# Changing an antibody Fv against an iron-sulfur cluster assembly accessory protein

The target is an iron-sulfur cluster assembly accessory protein from Arachidicoccus, or possibly one domain of it: MDLIEVTPAAQAKIEALRAAAAEQGNPYLRLGARGGGCGVAVTYYLGFDKAEATDQVFSVAGIDCIINKGQLMQLQGIRLDYLETDSEQGFQFIPAAVS

The starting Fv has heavy and light chains, each numbered sequentially: VH: QVQLQQSGAEVMKPGASVKISCKGTGYKFTDYYMEWVKQRPGHGLERIGEIFPQLGLVNYNEKFRGKATFTADKSSKTAYMQLSSLTSEDSAVYYCARTNALDDTMEYWGQGTSVTVSS VL: DVLMTQTPLSLPVSLGDQASISCRSSQSLVSDDGNNYLEWYLQKPGQSPKLLIYKASIRASGVPDRFSGSGSGTDFTLKISRVEAEDLGVYYCFQLRARPSTFGGGTKLEIK

Co-folded model of the target and the binder:
């Protein structure tokens, strides 16, 4: 299985955005995580960025992605979705089930 | 004690492939990136790339993409680098090195494996 | 690729001398976290490289305090306050800021 999962809805939205980001010099989708220590909830984020020497580079669903190596284990198995309802729209991170 | 033990010297013909091993002991093998570094005689050091054994993730220096292939066997705690289509430019000493998880430094190094490509 | 230029290529010294080795990068090694991602390695004759300094100025565990690193941005220096016989070998700088990470060409510290 892939390091992360990307739903068709998220894939379509990312594809719609990536050409403009690549023209601005940010061809990779960065996935990140903060928090998760004692009593602090993990906060996930994404954005288009350049790859750095401390990143793991990988592809999923035709999307070139980067994750900082120090954050890999917090992000492993995350499912990236895109929610579009009448009341909200945006990317949603669904944490992995504990095995 | 962290130890990285590499396979022995190889003498190879042009066009062949060679597979170098690096066995890591004294630590949890799957939790750390393993780096590969090339040193040609009279030349400096070049980083080839790395593997994260737990997930099989690789990062290659683009110069070595297609030349080097990384694998790892979690049960034997051994990382491998295969070099394909050997030429005299591949004659070098090859090192494995384990990173430090916090700062990504190459903290522990193997003893090196000499590869000589000659006709 | 980030070019790492070391000077001098060869540095002859007498034991007990101070030694200074320069490393310059073709672009800044400062990350968003404020750190300079520059490392120094020593390769003694017949041995594997050994980490001396990381983040430009932090000594690795077990490295004597006669070794010090300094510099920021694109210009970095490794200093050895009193050279000992065990310090002889080739010193490499290494950047871990930009992909691909790259080594300098090396500086050989040798006896006059």
């Amino acid at each position: 299985m892939d390091l992360i999962e990307v739903t068709p809805a998220a894939q379509a939205k990312i594809e719609a955005l990536r050409a403009a980001a690549a023209e601005q010099g940010n061809p990779y989708l960065r996935l990140g995580a903060r928090g998760g220590g004692c009593g602090v909830a993990v906060t996930y984020y994404l954005g288009f960025d350049k790859a750095e020497a401390t990143d793991q580079v990988f592809s999923v669903a035709g999307i070139d992605c980067i994750i900082n190596k120090g954050q890999l284990m917090q992000l492993q198995g995350i499912r990236l979705d895109y929610l579009e309802t009448d009341s909200e729209q945006g990317f949603q991170f669904i944490p992995a089930a504990v095995s | 004690q962290v130890q990285l033990q590499q396979s022995g010297a190889e003498v190879m013909k042009p066009g062949a492939s060679v597979k170098i091993s690096c066995k890591g002991t004294g630590y949890k093998f799957t939790d750390y990136y393993m780096e590969w570094v090339k040193q040609r005689p009279g030349h400096g050091l070049e980083r080839i790339g790395e593997i994260f054994p737990q997930l099989g993730l690789v990062n290659y220096n683009e110069k070595f993409r297609g030349k080097a292939t990384f694998t790892a066997d979690k049960s034997s705690k051994t990382a491998y680098m295969q070099l394909s289509s050997l030429t005299s430019e591949d004659s070098a000493v090859y090192y494995c090195a384990r990173t430090n998880a916090l700062d990504d430094t190459m903290e522990y190094w193997g003893q090196g494996t000499s590869v000589t490509v000659s006709s | 690729d980030v070019l790492m230029t070391q000077t001098p290529l060869s540095l002859p010294v007498s034991l007990g001398d101070q030694a200074s080795i320069s490393c310059r990068s073709s672009q800044s090694l400062v990350s968003d976290d404020g750190n300079n991602y520059l490392e120094w390695y020593l390769q003694k004759p017949g041995q594997s490289p050994k980490l001396l300094i990381y983040k430009a100025s932090i000594r690795a565990s077990g490295v004597p305090d006669r070794f010090s690193g300094s510099g920021s941005g694109t210009d970095f220096t490794l200093k050895i306050s009193r050279v000992e016989a065990e310090d002889l070998g080739v010193y490499y700088c290494f950047q871990l800021r930009a992909r691909p990470s790259t080594f300098g060409g090396g500086t050989k510290l040798e006896i006059k």

All structures and binding outcomes here are computed predictions, and none has been measured.

1. Does the candidate with light R97L and light A98L gain or lose affinity compared with the starting design, our baseline? It is predicted to lose affinity. In CDR-L3, light R97 forms a salt bridge with target E52. Leucine keeps the backbone hydrogen bond to target A53 but cannot pair with the acid. Light 98 only grazes A53 with either side chain, and light L96 stops packing against it. The missing charge pair is a plausible cause.

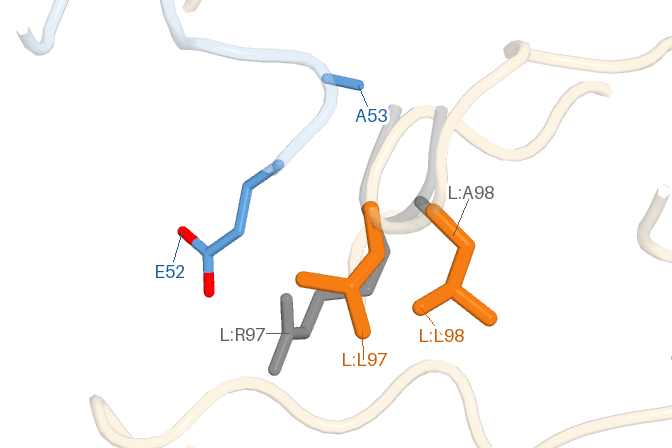
Light R97L and A98L near target E52 and A53, with old side chains gray, new ones orange and target residues blue. Here and below, any dashes link polar atoms that lie close in one sampled model; the text counts only contacts that most of the models share.

2. Might heavy E50H with heavy Q54H be expected to bind more poorly than the baseline? Yes, much poorer binding is expected. Both positions lie in CDR-H2, where E50 makes a salt bridge with target K69 and Q54 rests against target M73. No reliable pose emerges for the candidate. Histidine offers no negative charge to the lysine, which may matter, but the changes cannot be judged separately.

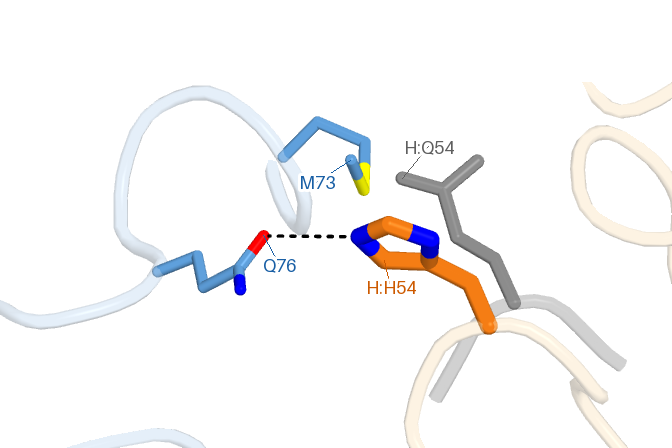
Heavy Q54H with target M73 and Q76.

3. Where does heavy Y33T with heavy E50G stand in predicted binding? Far behind the baseline. Heavy Y33, in CDR-H1, hydrogen-bonds to target Q56 and lies against target K69 and L72, while heavy E50 pairs with K69. The candidate cannot be placed with confidence. Shrinking both side chains probably strips away much of the surface that holds the lysine.

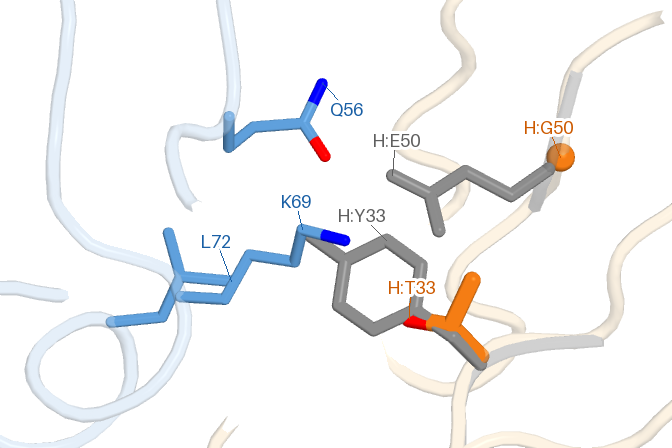
Heavy Y33T and E50G, laid onto the baseline pose, with target Q56, K69 and L72.

4. Is affinity gained or lost with heavy L57D and heavy N59L? A large loss is predicted. In CDR-H2, L57 packs against target L3, Q56 and L72. Heavy N59 hydrogen-bonds to Q56 and to the backbone of target D55 and V57, in a strand. The candidate's binding geometry is uncertain, but its chemistry looks mismatched: a charge would face leucines, and a nonpolar side chain would face backbone groups needing partners.

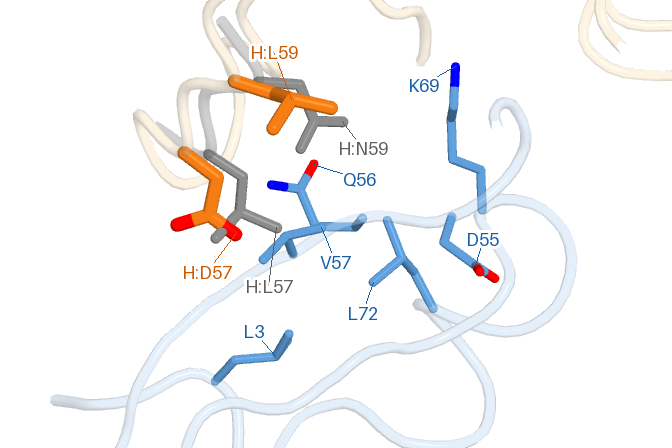
Heavy N59L and L57D, laid onto the baseline pose, with target L3, D55, Q56, V57, K69 and L72.

5. Might heavy E35D with heavy E50S bind more poorly? Yes, poorer binding is expected. Heavy E35, in CDR-H1, just reaches target K69, and heavy E50 bridges to it; neither shorter replacement keeps a steady target contact. In CDR-H3, heavy A101 and L102 gain contacts around target K69 and G70. However, heavy N59 loses its bond to the target D55 backbone, and light L96 and R97 lose contacts with target A53. The new contacts apparently cannot repay these losses.

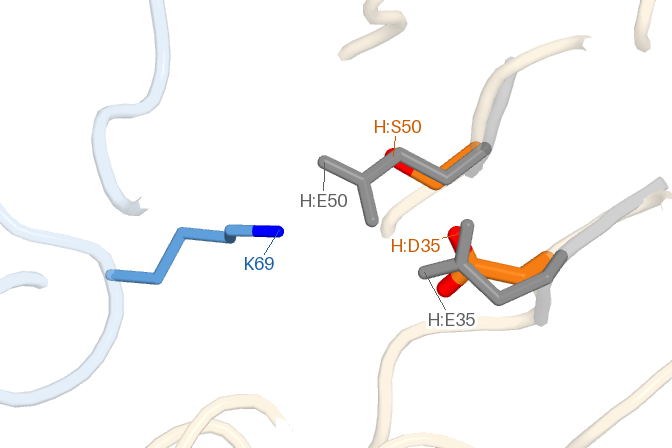
Heavy E50S and E35D with target K69.

6. How does heavy E50Y with light L96G compare in predicted binding? It falls far behind the baseline. The salt bridge from heavy E50 to target K69 is given up, along with the CDR-L3 leucine that covers target A53 and T54. No dependable pose results. Tyrosine may crowd the lysine while glycine leaves a gap, and either could contribute.

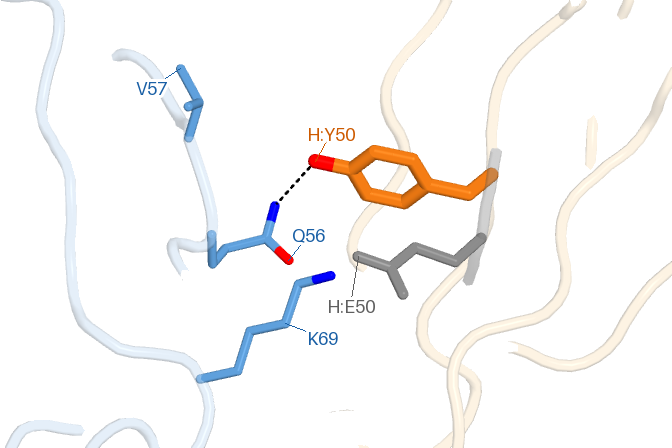
Heavy E50Y with target Q56, V57 and K69.

7. Do heavy L57I and light L96P raise or lower affinity? They are predicted to lower it greatly. Isoleucine at heavy 57 still meets target L3 and Q56 but misses L72. Heavy Y33 also loses L72, although heavy L55 picks it up. Proline at light 96 only brushes target A53 and T54, where leucine packed. The contact shifts are modest for so large a drop; proline may also strain CDR-L3.

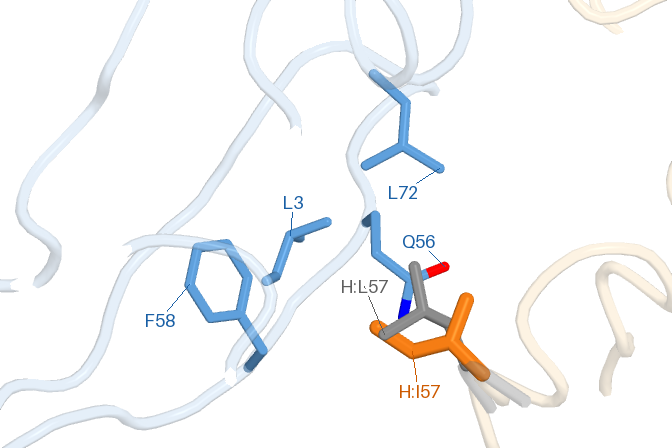
Heavy L57I with target L3, Q56, F58 and L72.

8. Should we expect poorer binding from heavy Y33R with heavy D104I? Yes, far poorer binding is predicted. In the baseline, heavy Y33 touches target Q56, K69 and L72, and heavy D104 in CDR-H3 forms a salt bridge with K69. The candidate finds no convincing pose. Adding a positive charge beside the lysine while removing a negative one is probably unfavorable, as is losing the ring.

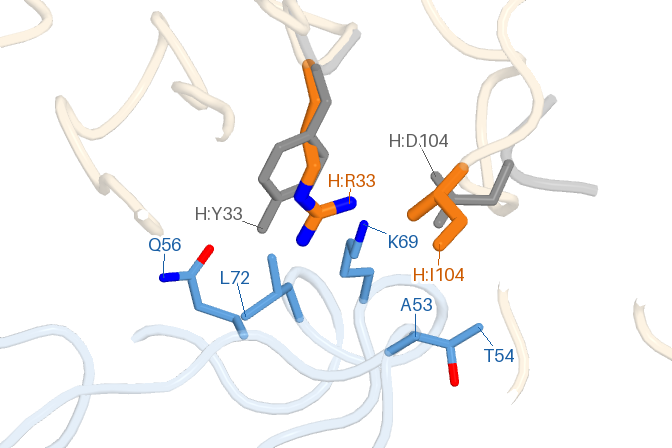
Heavy Y33R and D104I, laid onto the baseline pose, with target A53, T54, Q56, K69 and L72.

9. Where does heavy N59L with light R99H stand in predicted binding? Far behind the baseline. Heavy N59 bonds to the target's D55–V57 strand, while light R99, in CDR-L3, bonds to the D55 backbone and packs against V57. The candidate's placement is unreliable. Both candidates containing heavy N59L fare badly, suggesting that the amide matters, though neither tests it alone.

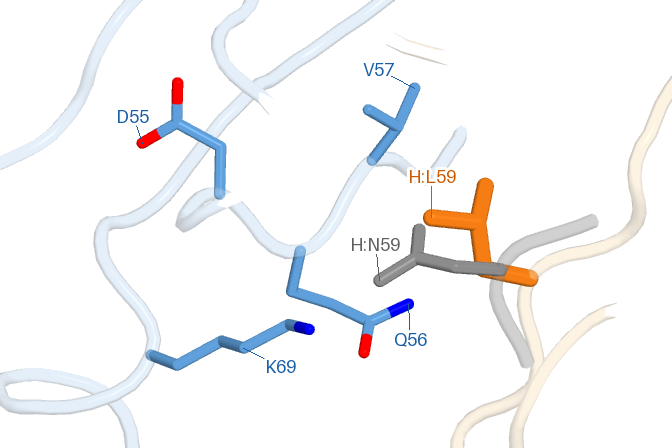
Heavy N59L with target D55, Q56, V57 and K69.

10. Does heavy E50R with light R99F gain or lose affinity? It is predicted to lose a great deal. Arginine replaces the acidic partner of target K69, and phenylalanine cannot supply the hydrogen bond from light R99 to the target D55 backbone. No trustworthy pose is found. Repulsion from the lysine is a likely explanation and leaves the phenylalanine's own effect unknown.

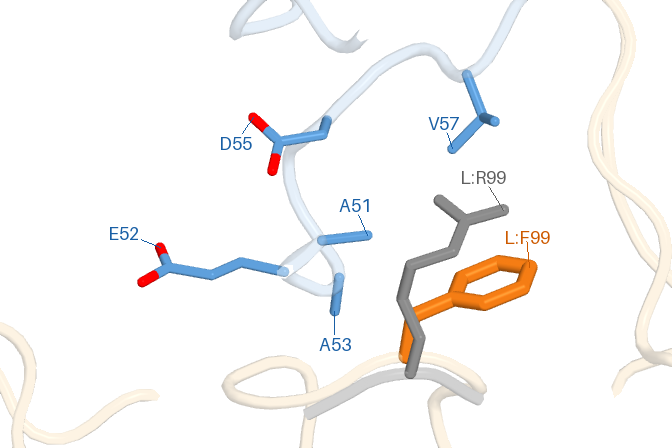
Light R99F, laid onto the baseline pose, with target A51, E52, A53, D55 and V57.

11. Might heavy F52Y with light A98I bind more poorly? Yes, weaker binding is expected. Heavy F52, in CDR-H2, lies against L72 and M73 of a target helix; tyrosine retains only L72. Light 98 still makes just a glancing contact with target A53, and light L96 loses its packing there. The added hydroxyl may suit the nonpolar helix patch poorly, or the bulkier light 98 may disturb its neighbor.

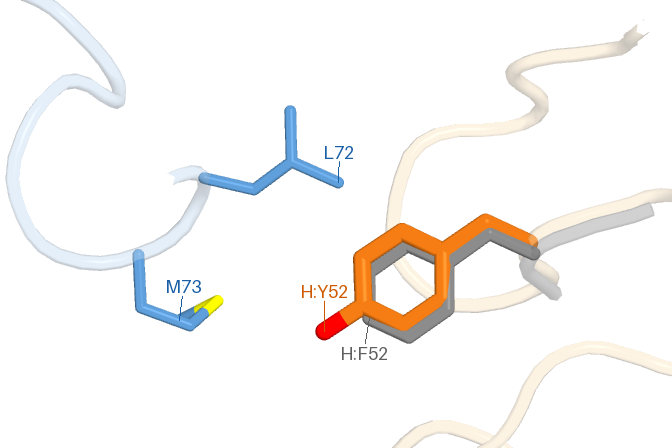
Heavy F52Y with target L72 and M73.

12. Where does heavy V58T with heavy T99L stand in predicted binding? Ahead of the baseline. Heavy 58, in CDR-H2, keeps its hydrogen bond to target Q56, which runs through the binder's backbone. In CDR-H3, heavy T99 has no steady target contact, whereas leucine just reaches target K69. Heavy D104 loses its salt bridge with K69, so that pairing seems dispensable. Leucine may help shelter the lysine's hydrocarbon stem, but these contacts do not fully explain the gain. Both changes enter the baseline.

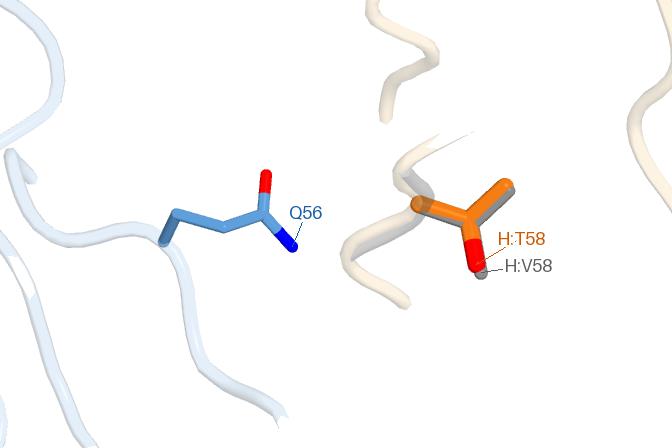
Heavy V58T with target Q56.

13. Is affinity gained or lost with heavy D104L and light R97N? A large loss is predicted against the new baseline. Heavy D104 now packs against target T54, and leucine keeps that contact while adding K69. Asparagine at light 97 retains the backbone bond to target A53 but loses the salt bridge to E52, which now lies close to the similarly charged light D32. Heavy N59 also loses its bond to the target D55 backbone. These polar penalties probably outweigh the extra packing.

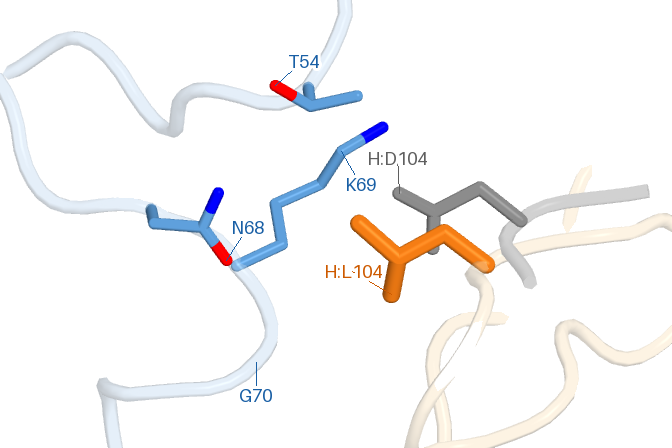
Heavy D104L with target T54, N68, K69 and G70.

14. Might heavy L99D with light R97L be expected to bind more poorly? Yes, much more poorly in the prediction. The changes remove the leucine that grazes target K69 and the arginine that pairs with target E52, and no pose is well supported. Aspartate might seem a natural partner for lysine, but it could be costly to bury here. Every candidate replacing light R97 falls behind, always alongside another change.

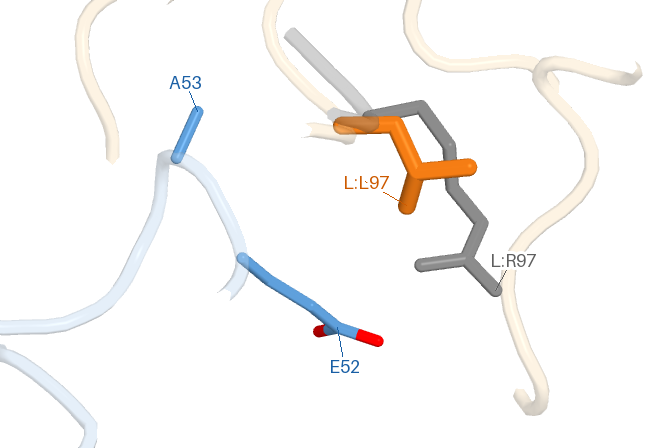
Light R97L with target E52 and A53.

15. How does heavy L55Y with light R99I compare in predicted binding? It comes out ahead of the baseline. In CDR-H2, L55 packs only against target Q76. Tyrosine keeps that contact, adds a hydrogen bond to it, and extends across target M1, D2 and L3. Light I99 preserves the packing that arginine makes in this baseline on target A51, E52 and A53, but gives up the bond to the D55 backbone. Heavy Q54 loses target M73, and light R97 loses its backbone bond to A53. The tyrosine's wider reach plausibly outweighs these losses, although it is not tested alone. Both changes are carried forward.

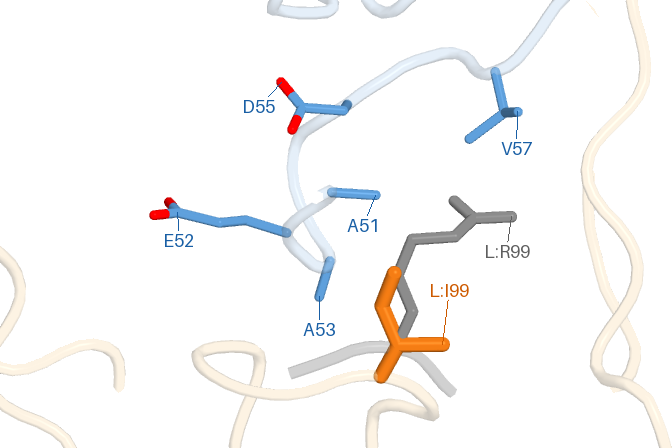
Light R99I with target A51, E52, A53, D55 and V57.

16. Does heavy E50D with heavy L99E gain or lose affinity? It is predicted to lose affinity. In the baseline, heavy E50 and L99 both pack against target K69, with E50 also forming a salt bridge. In the candidate, heavy D50, E99 and E35 all bridge to the lysine, but the packing from 50 and 99 disappears. Light L96 gains target T54, while heavy N59 loses its bond to the target D55 backbone. Crowding acids around one lysine seems a poor exchange for nonpolar cover.

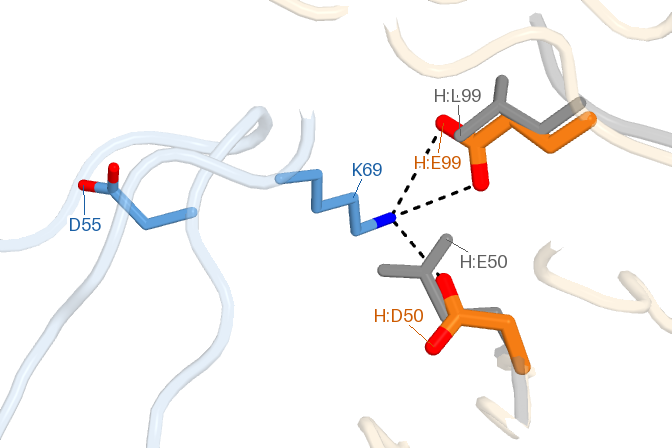
Heavy E50D and L99E with target D55 and K69.

The best design is candidate 15, carrying heavy L55Y, V58T and T99L and light R99I: VH: QVQLQQSGAEVMKPGASVKISCKGTGYKFTDYYMEWVKQRPGHGLERIGEIFPQYGLTNYNEKFRGKATFTADKSSKTAYMQLSSLTSEDSAVYYCARLNALDDTMEYWGQGTSVTVSS VL: DVLMTQTPLSLPVSLGDQASISCRSSQSLVSDDGNNYLEWYLQKPGQSPKLLIYKASIRASGVPDRFSGSGSGTDFTLKISRVEAEDLGVYYCFQLRAIPSTFGGGTKLEIK

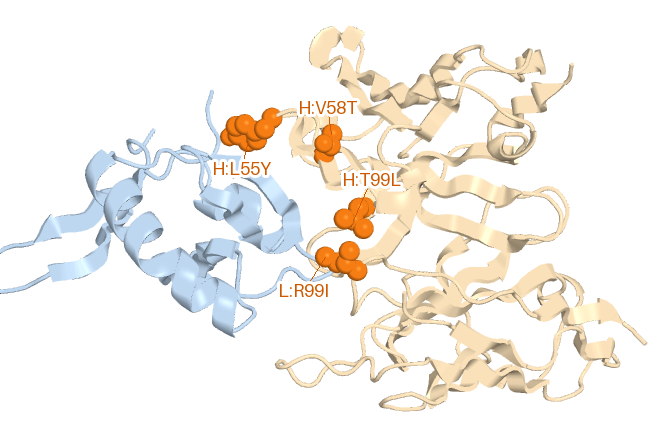
The whole final complex, with the target pale blue, the binder pale orange and side chains that differ from the start as orange spheres.

This design has a confidently modelled interface and is predicted to bind far better than the start. Because changes come in pairs, preferences at individual positions remain inferences.

Around target K69, the predictions favor glutamate at heavy 50 for the charge, with heavy Y33, L99 and A101 packing against the lysine. Along the target's D55–V57 strand, they favor hydrogen bonding from heavy N59, heavy Y33 and the backbone of heavy 58. Target L72 and M73 suit a nonpolar ring at heavy 52, while leucine at heavy 57 rests on target Q56. Tyrosine at heavy 55 spans the target's N-terminus and Q76. At the target's A51–T54 loop, the favored arrangement has light R97 pairing with E52, light I99 packing alongside, and heavy D104 and light Y37 against T54.

The predictions argue against replacing heavy E50, bringing positive charge toward target K69, or putting an acid at heavy 99. They also discourage removing the polar groups of heavy N59 and light R97, shrinking heavy Y33, or placing glycine or proline at light 96.